The target, a PTS EIIA type-1 domain-containing protein from the Terrabacteria group, poses a mixed chemical problem: a binder must cover a patch of leucine, phenylalanine and valine side chains while accommodating histidines and charged neighbors.

Target sequence: MKVSYVAPIKGEHLDISLAPDETFREGLLGPGFVIYPKDHQVYAPIDGKISLLFPTHHAIAITDAHGLNILIHVGFGTVDLKGEGFTVHKKLHDDVKQGDLILSFDYAFLREHAFSLATAVVFLQKKVLTIIDQKEINQYTHMTLNIE

Starting design, a 73-residue helical minibinder: QEEEEEEEVEVFILLLKIFFRELVKDAKKNGKDIKKLKAEFRKKAKEMLKQFNFSPETAKKVRDKFEHIIHKV

Co-folded model of the target and the binder:
């Protein structure tokens, strides 16, 4: 299935196997990326609906019209912050378009208190991700993905 | 319609497992009591469950599944 994807945050996309957290690094959740952020604002990478907001505000799930589930997980060692440093800009079940602002975080606060600022983007329950095309537009990575 | 709800349940359970693993790691790092960890997870899992509009029957299945997840710890 082909997916139009825009980076949810500025930063280099690395394979999820390079995540600083074993749960994500192992790839059992699905394929994806880890991004070390160069900004503090997080945008919807696809069109869809907000399908889950973690109570600690560090992670959001978006579900597209085809049932594709994307988890955006900001930082590691952030659950113990209990939502401090995060601002959620969307409500559960809101429709989002690619590029809509969904989450912001206090970069300095997270840098001081989190284990890592790395942001994981995981295509849940999928097995294979292939980058068909990639380009940079205004410092954001745009990709066409094939996801199986 | 039942197939779509079952798929939604599976994704929700996966998200609960991610969250629970994070709470377990936090508890080990900070020396938290396992009983307090389980109580915290139950409270947060109920908050996450309220985000979905599952039928009462499906919500019961989901609650049974996260109790099973907790029991393994």

All structures and outcomes here are inferred by computation, not measured. Edits always refer to the binder, and each trial is built on and compared with the best design so far.

## Trial 1: Position 25

Problem: Binder Lys25 forms a salt bridge with target Asp21 and a hydrogen bond with target Thr23. What does Lys25Asn do?

Solution: The ranking is essentially unchanged, and lysine stays. The shorter, neutral asparagine makes no lasting contact, suggesting that these polar links contribute little.

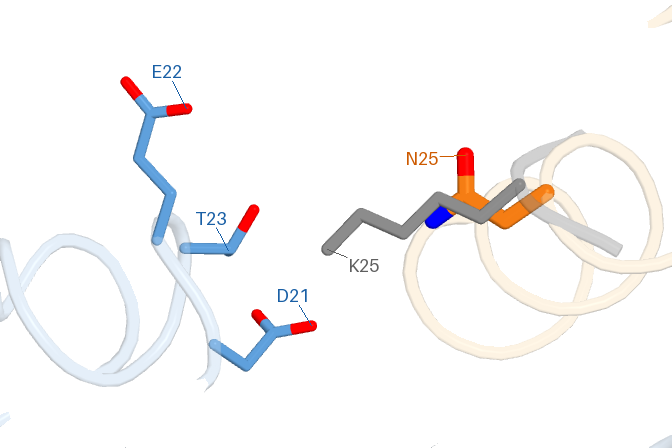
Lys25Asn near target Asp21, Glu22 and Thr23, with the old side chain gray, the new one orange and target residues blue. Here and below, any dashes link polar atoms that lie close in one sampled model; the description keeps to bonds found in a majority of the models.

## Trial 2: Position 15

Problem: Leu15, in the binder's first helix, nestles among target Leu52, Phe54, Leu71 and Leu124. How does Leu15Trp fare?

Solution: It ranks lower and is dropped. The binder cannot be placed reliably, perhaps because the indole is too bulky for this hydrophobic pocket.

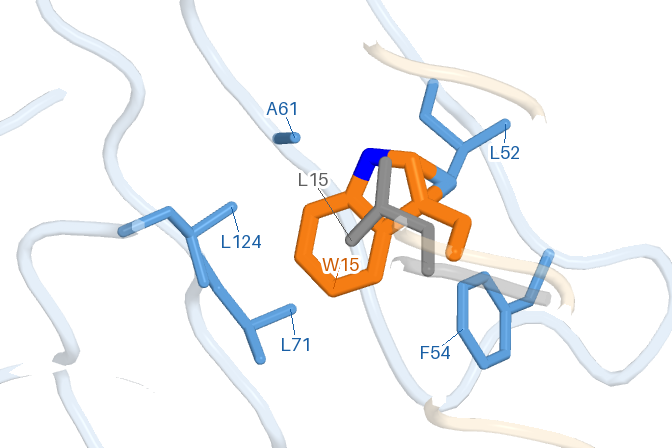
Leu15Trp with target Leu52, Phe54, Leu71 and Leu124.

## Trial 3: Positions 7 and 26

Problem: Binder Glu7 has no stable contact, while Asp26 lies against the similarly charged target Asp80. What follows from Glu7His/Asp26Lys?

Solution: The calculation disfavors the pair, which is discarded. Although lysine should complement the target's acid, no dependable binding arrangement emerges, so contacts offer no explanation.

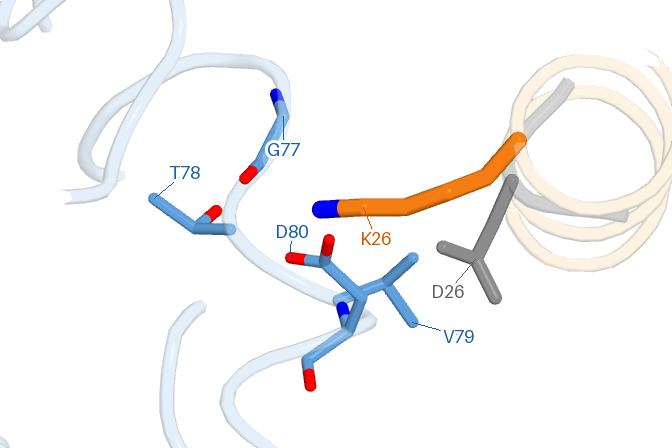
Asp26Lys, overlaid on the earlier pose, near target Val79 and Asp80.

## Trial 4: Positions 12 and 29

Problem: Binder Phe12 touches target Leu52, and binder Lys29 has no regular partner. How does Phe12Tyr/Lys29Leu rank?

Solution: Lower, so neither edit is kept. Neither new residue engages the target, though binder Glu47 reaches target Pro55. Lost aromatic packing or an exposed leucine could be responsible.

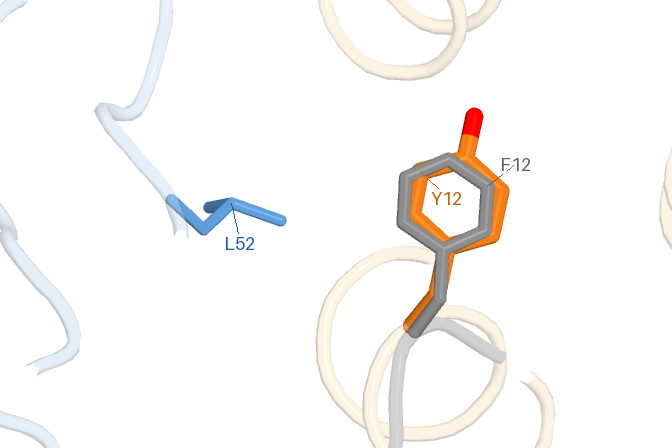
Phe12Tyr beside target Leu52.

## Trial 5: Position 51

Problem: Gln51, in the binder's second helix, touches target Leu52, Leu53 and Leu92 and hydrogen-bonds to the Leu53 backbone. Does Gln51Asn matter?

Solution: It is computed to be about neutral, and glutamine stays. Asparagine retains only the Leu92 contact and a hydrogen bond from its own backbone to target His93, so the longer reach seems dispensable.

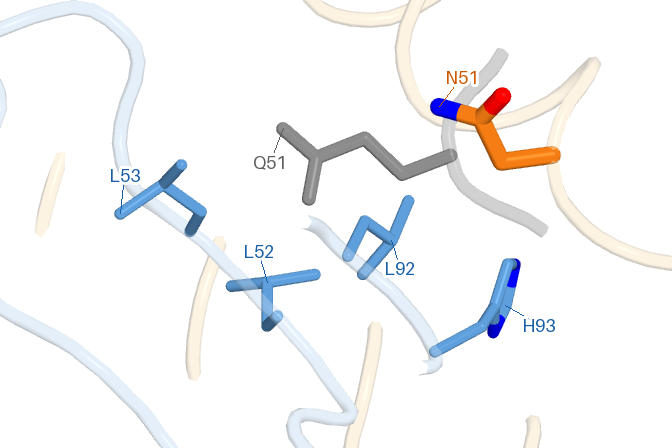
Gln51Asn with target Leu52, Leu53, Leu92 and His93.

## Trial 6: Position 18

Problem: Binder Ile18 rests on target Phe24 and Leu29. What happens with the isomer swap Ile18Leu?

Solution: The edit is favored by the calculation and carried forward. Leucine keeps both contacts and adds target Phe54, while binder Leu14 leaves target Leu124. Branching farther from the backbone probably fits this nonpolar surface better.

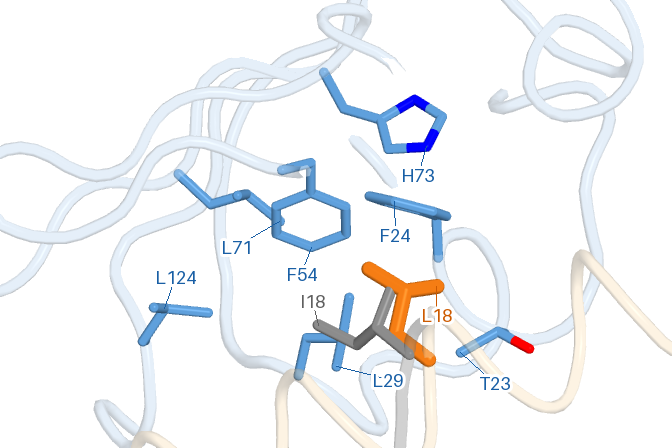
Ile18Leu with target Phe24, Leu29 and Phe54.

## Trial 7: Charge at position 51

Problem: Gln51Glu turns the amide beside target Leu52, Leu53 and Leu92 into an acid. What is the effect?

Solution: The ranking hardly moves, so glutamine remains. Glutamate keeps target Leu92 and His93 as partners but cannot donate a hydrogen bond to the Leu53 backbone. That bond again appears unimportant.

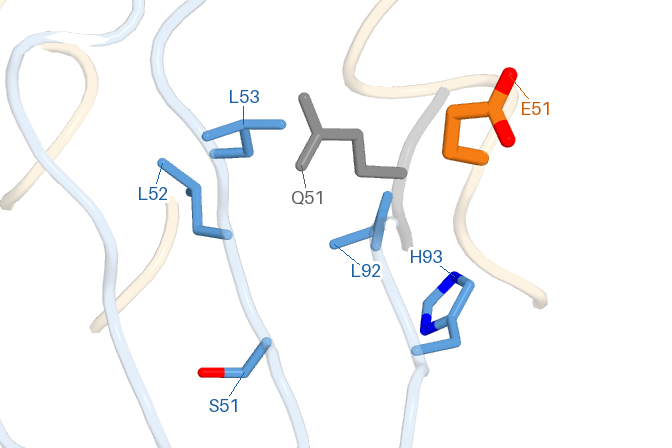
Gln51Glu near target Leu53, Leu92 and His93.

## Trial 8: Positions 7 and 26 again

Problem: Binder Glu7 grazes target Gln125, and binder Asp26 adjoins target Asp80. How does Glu7Trp/Asp26Leu fare?

Solution: It ranks far lower and is dropped. Tryptophan reaches target Ser51, Ala61, Asn69 and Leu124, while leucine only brushes target Val79 and Asp80. The binder shifts, and its Glu22 loses a hydrogen bond to target His58. Disturbing existing contacts may outweigh adding new ones.

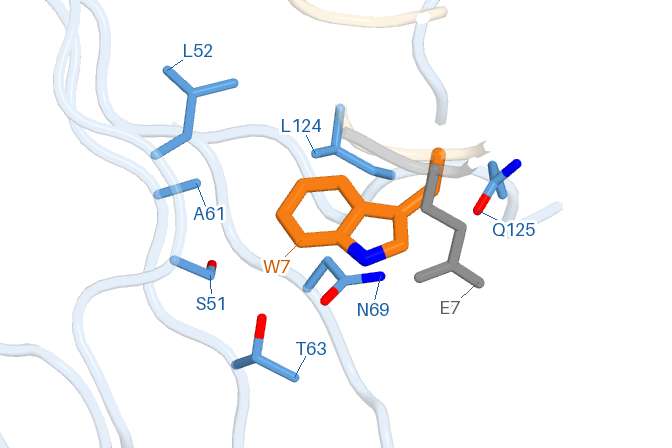
Glu7Trp near target Ser51, Ala61, Asn69 and Leu124, with the old binder overlaid on the new pose.

## Trial 9: Positions 15 and 23

Problem: Binder Leu15 occupies the pocket beside target Phe54, and binder Leu23 skims target Val79. What does Leu15Phe/Leu23Phe do?

Solution: The pair is computed to be strongly unfavorable and is discarded. Phe15 adds target Ala61 and Phe23 settles against Val79, but binder Met48 loses Phe54. Crowding by either ring is plausible.

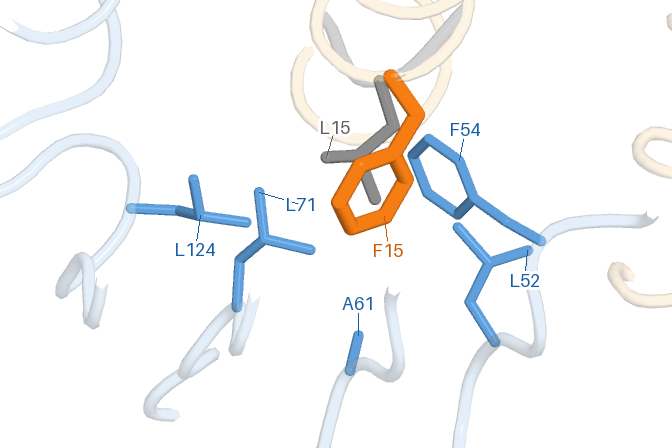
Leu15Phe with target Leu52, Phe54, Ala61, Leu71 and Leu124.

## Trial 10: Positions 23 and 44

Problem: Binder Leu23 lightly touches target Val79, and second-helix Lys44 meets target Pro55. How does Leu23Val/Lys44Tyr rank?

Solution: Higher, and both edits are kept. Valine still grazes Val79, while tyrosine covers target Pro55 and Thr56. Binder Phe19 gains target His58, and binder Asp26 hydrogen-bonds to the Val79 backbone. Aromatic rings often suit proline, but either edit could drive the gain.

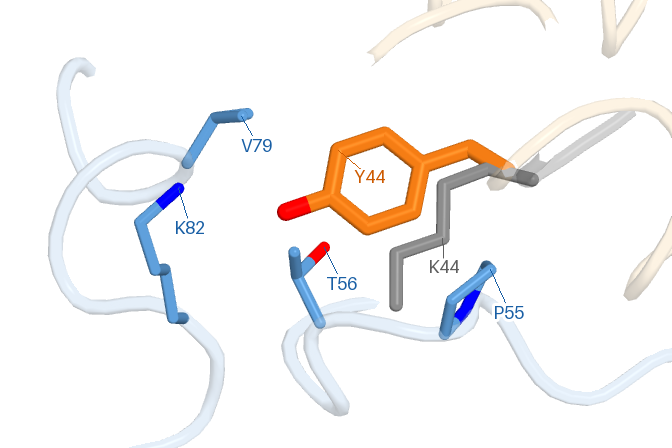
Lys44Tyr near target Pro55 and Thr56.

## Trial 11: Positions 20 and 69

Problem: Neither Phe20 in the binder's first helix nor Ile69 in its third consistently touches the target. Does Phe20Leu/Ile69Met matter?

Solution: The calculation favors the pair, which joins the best design so far. Neither replacement engages the target, so contacts leave this unexplained; altered packing within the binder is one possibility.

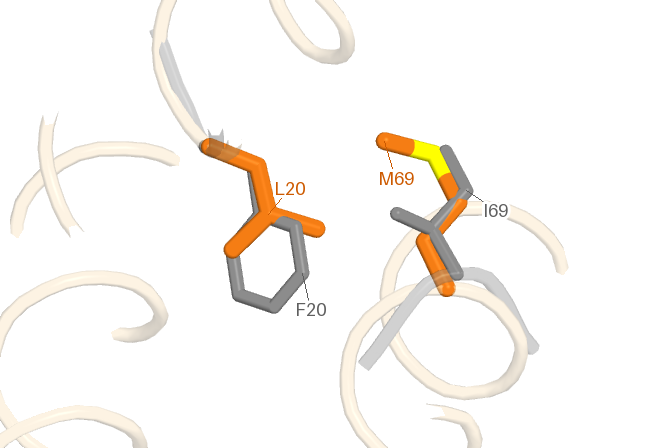
Phe20Leu/Ile69Met, with no target residue near enough to draw.

## Trial 12: Position 15 alone

Problem: Binder Leu15 still contacts target Leu52, Phe54, Leu71 and Leu124. What does Leu15Phe do by itself?

Solution: It is computed to be unfavorable, and leucine stays. The ring adds target Ala61, but binder Leu14 loses target Leu29, and binder Lys32 loses its salt bridge to target Asp80. As with tryptophan, the pocket seems to prefer less bulk.

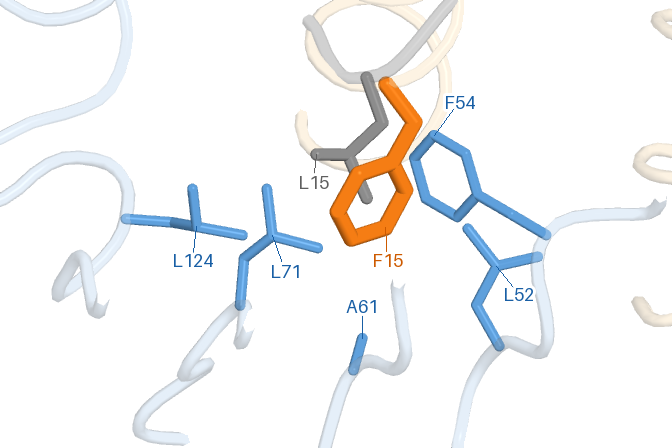
Leu15Phe among target Leu52, Phe54, Ala61, Leu71 and Leu124.

## Trial 13: Positions 23 and 47

Problem: Binder Val23 and Glu47 just reach target Val79 and Pro55, respectively. How does Val23Leu/Glu47Asp fare?

Solution: The pair ranks lower and is dropped. Aspartate loses contact and leucine packs against Val79, while binder Asp26 loses hydrogen bonds to the backbone of target Val79 and Asp80. Valine may leave room for those bonds, though its effect is not isolated.

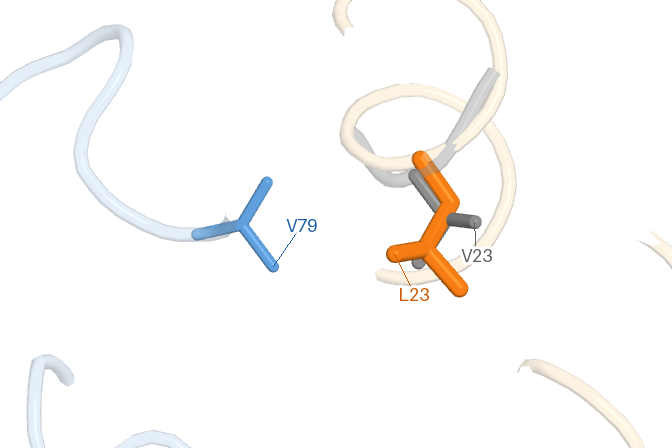
Val23Leu beside target Val79.

## Trial 14: Positions 14 and 48

Problem: Binder Leu14 touches target Leu29, and binder Met48 spans target Leu52, Phe54 and Pro55. What follows from Leu14Lys/Met48Leu?

Solution: Strongly disfavored by the calculation, the pair is discarded. Leu48 keeps methionine's partners, while Lys14 moves to target Leu28 and hydrogen-bonds to target Gln125. Binder Leu15 loses target Leu124 and binder Phe19 loses target His58, suggesting poorer central packing.

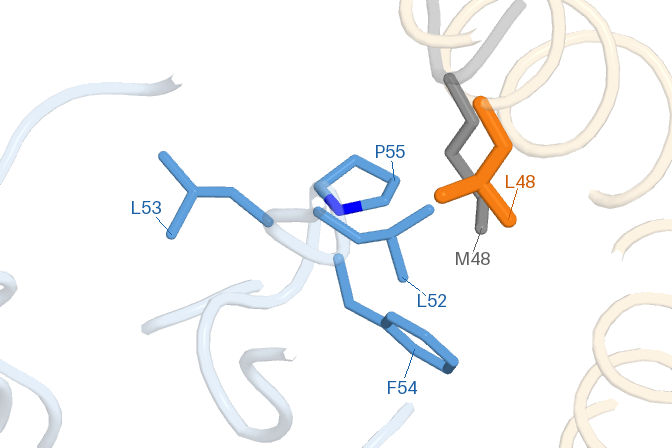
Met48Leu with target Leu52, Phe54 and Pro55.

## Trial 15: Positions 14 and 72

Problem: Binder Leu14 rests on target Leu29, while third-helix Lys72 has no lasting target contact. How does Leu14Lys/Lys72Ala rank?

Solution: It ranks lower and is not kept. Lys14 turns to target Gln125, Ala72 stays uninvolved, and binder Leu18 also loses Leu29. A charge may be unwelcome along this hydrophobic edge, although lysine is not tested alone.

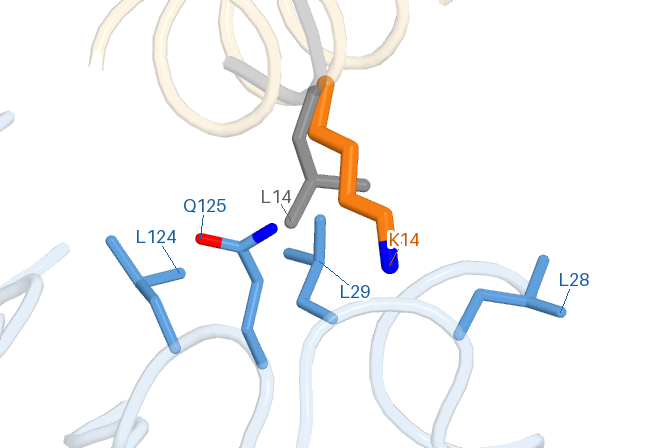
Leu14Lys near target Leu28, Leu29 and Gln125.

## Trial 16: Position 14 alone

Problem: Leu14Tyr replaces the leucine touching target Leu29 with an uncharged ring. What happens?

Solution: The edit is computed to be strongly unfavorable and is dropped. Tyrosine trades Leu29 for target Gln125, and binder Asp26 loses target Gly77. Lysine also abandons Leu29, suggesting that leucine's fit there matters.

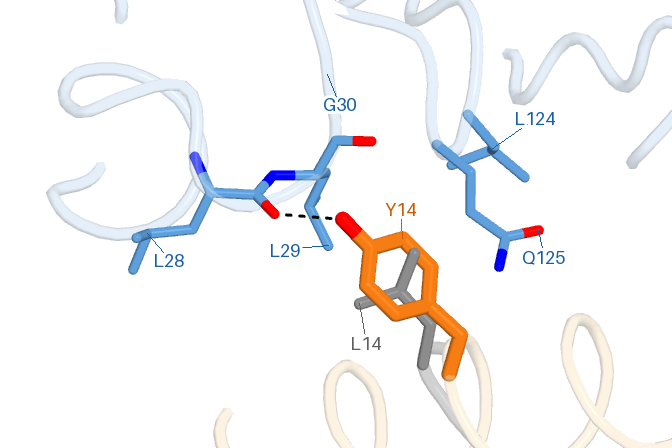
Leu14Tyr with target Leu29, Leu124 and Gln125.

## What the target wants

The overall best design, from trial 11, carries Ile18Leu/Phe20Leu/Leu23Val/Lys44Tyr/Ile69Met. It ranks far higher than the start, with a confidently predicted interface.

Final sequence: QEEEEEEEVEVFILLLKLFLREVVKDAKKNGKDIKKLKAEFRKYAKEMLKQFNFSPETAKKVRDKFEHMIHKV

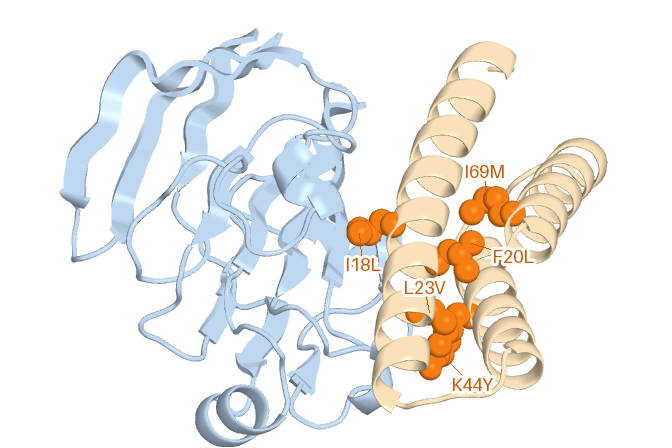
The final complex, with the target pale blue, the binder pale orange and changed side chains as orange spheres.

The predictions favor leucines at binder positions 14, 15 and 18, covering target Phe24, Leu29 and the pocket around Phe54. Binder Phe19 and Met48 complete the modelled hydrophobic core. Beside it, binder Glu22 hydrogen-bonds to target His58 and His73, and binder Asp26 to the backbone of target Val79 and Asp80, though none of these four binder residues is tested alone.

Small Val23 with aromatic Tyr44 is favored as a pair, as is Leu20 with Met69 away from the interface. Binder positions 25 and 51 tolerate the polar replacements tried. The predictions argue against aromatic rings at 15, tyrosine or probably lysine at 14, and replacing the acids at 7 and 26 together. Above all, they favor side chains that fit without displacing their neighbors' contacts.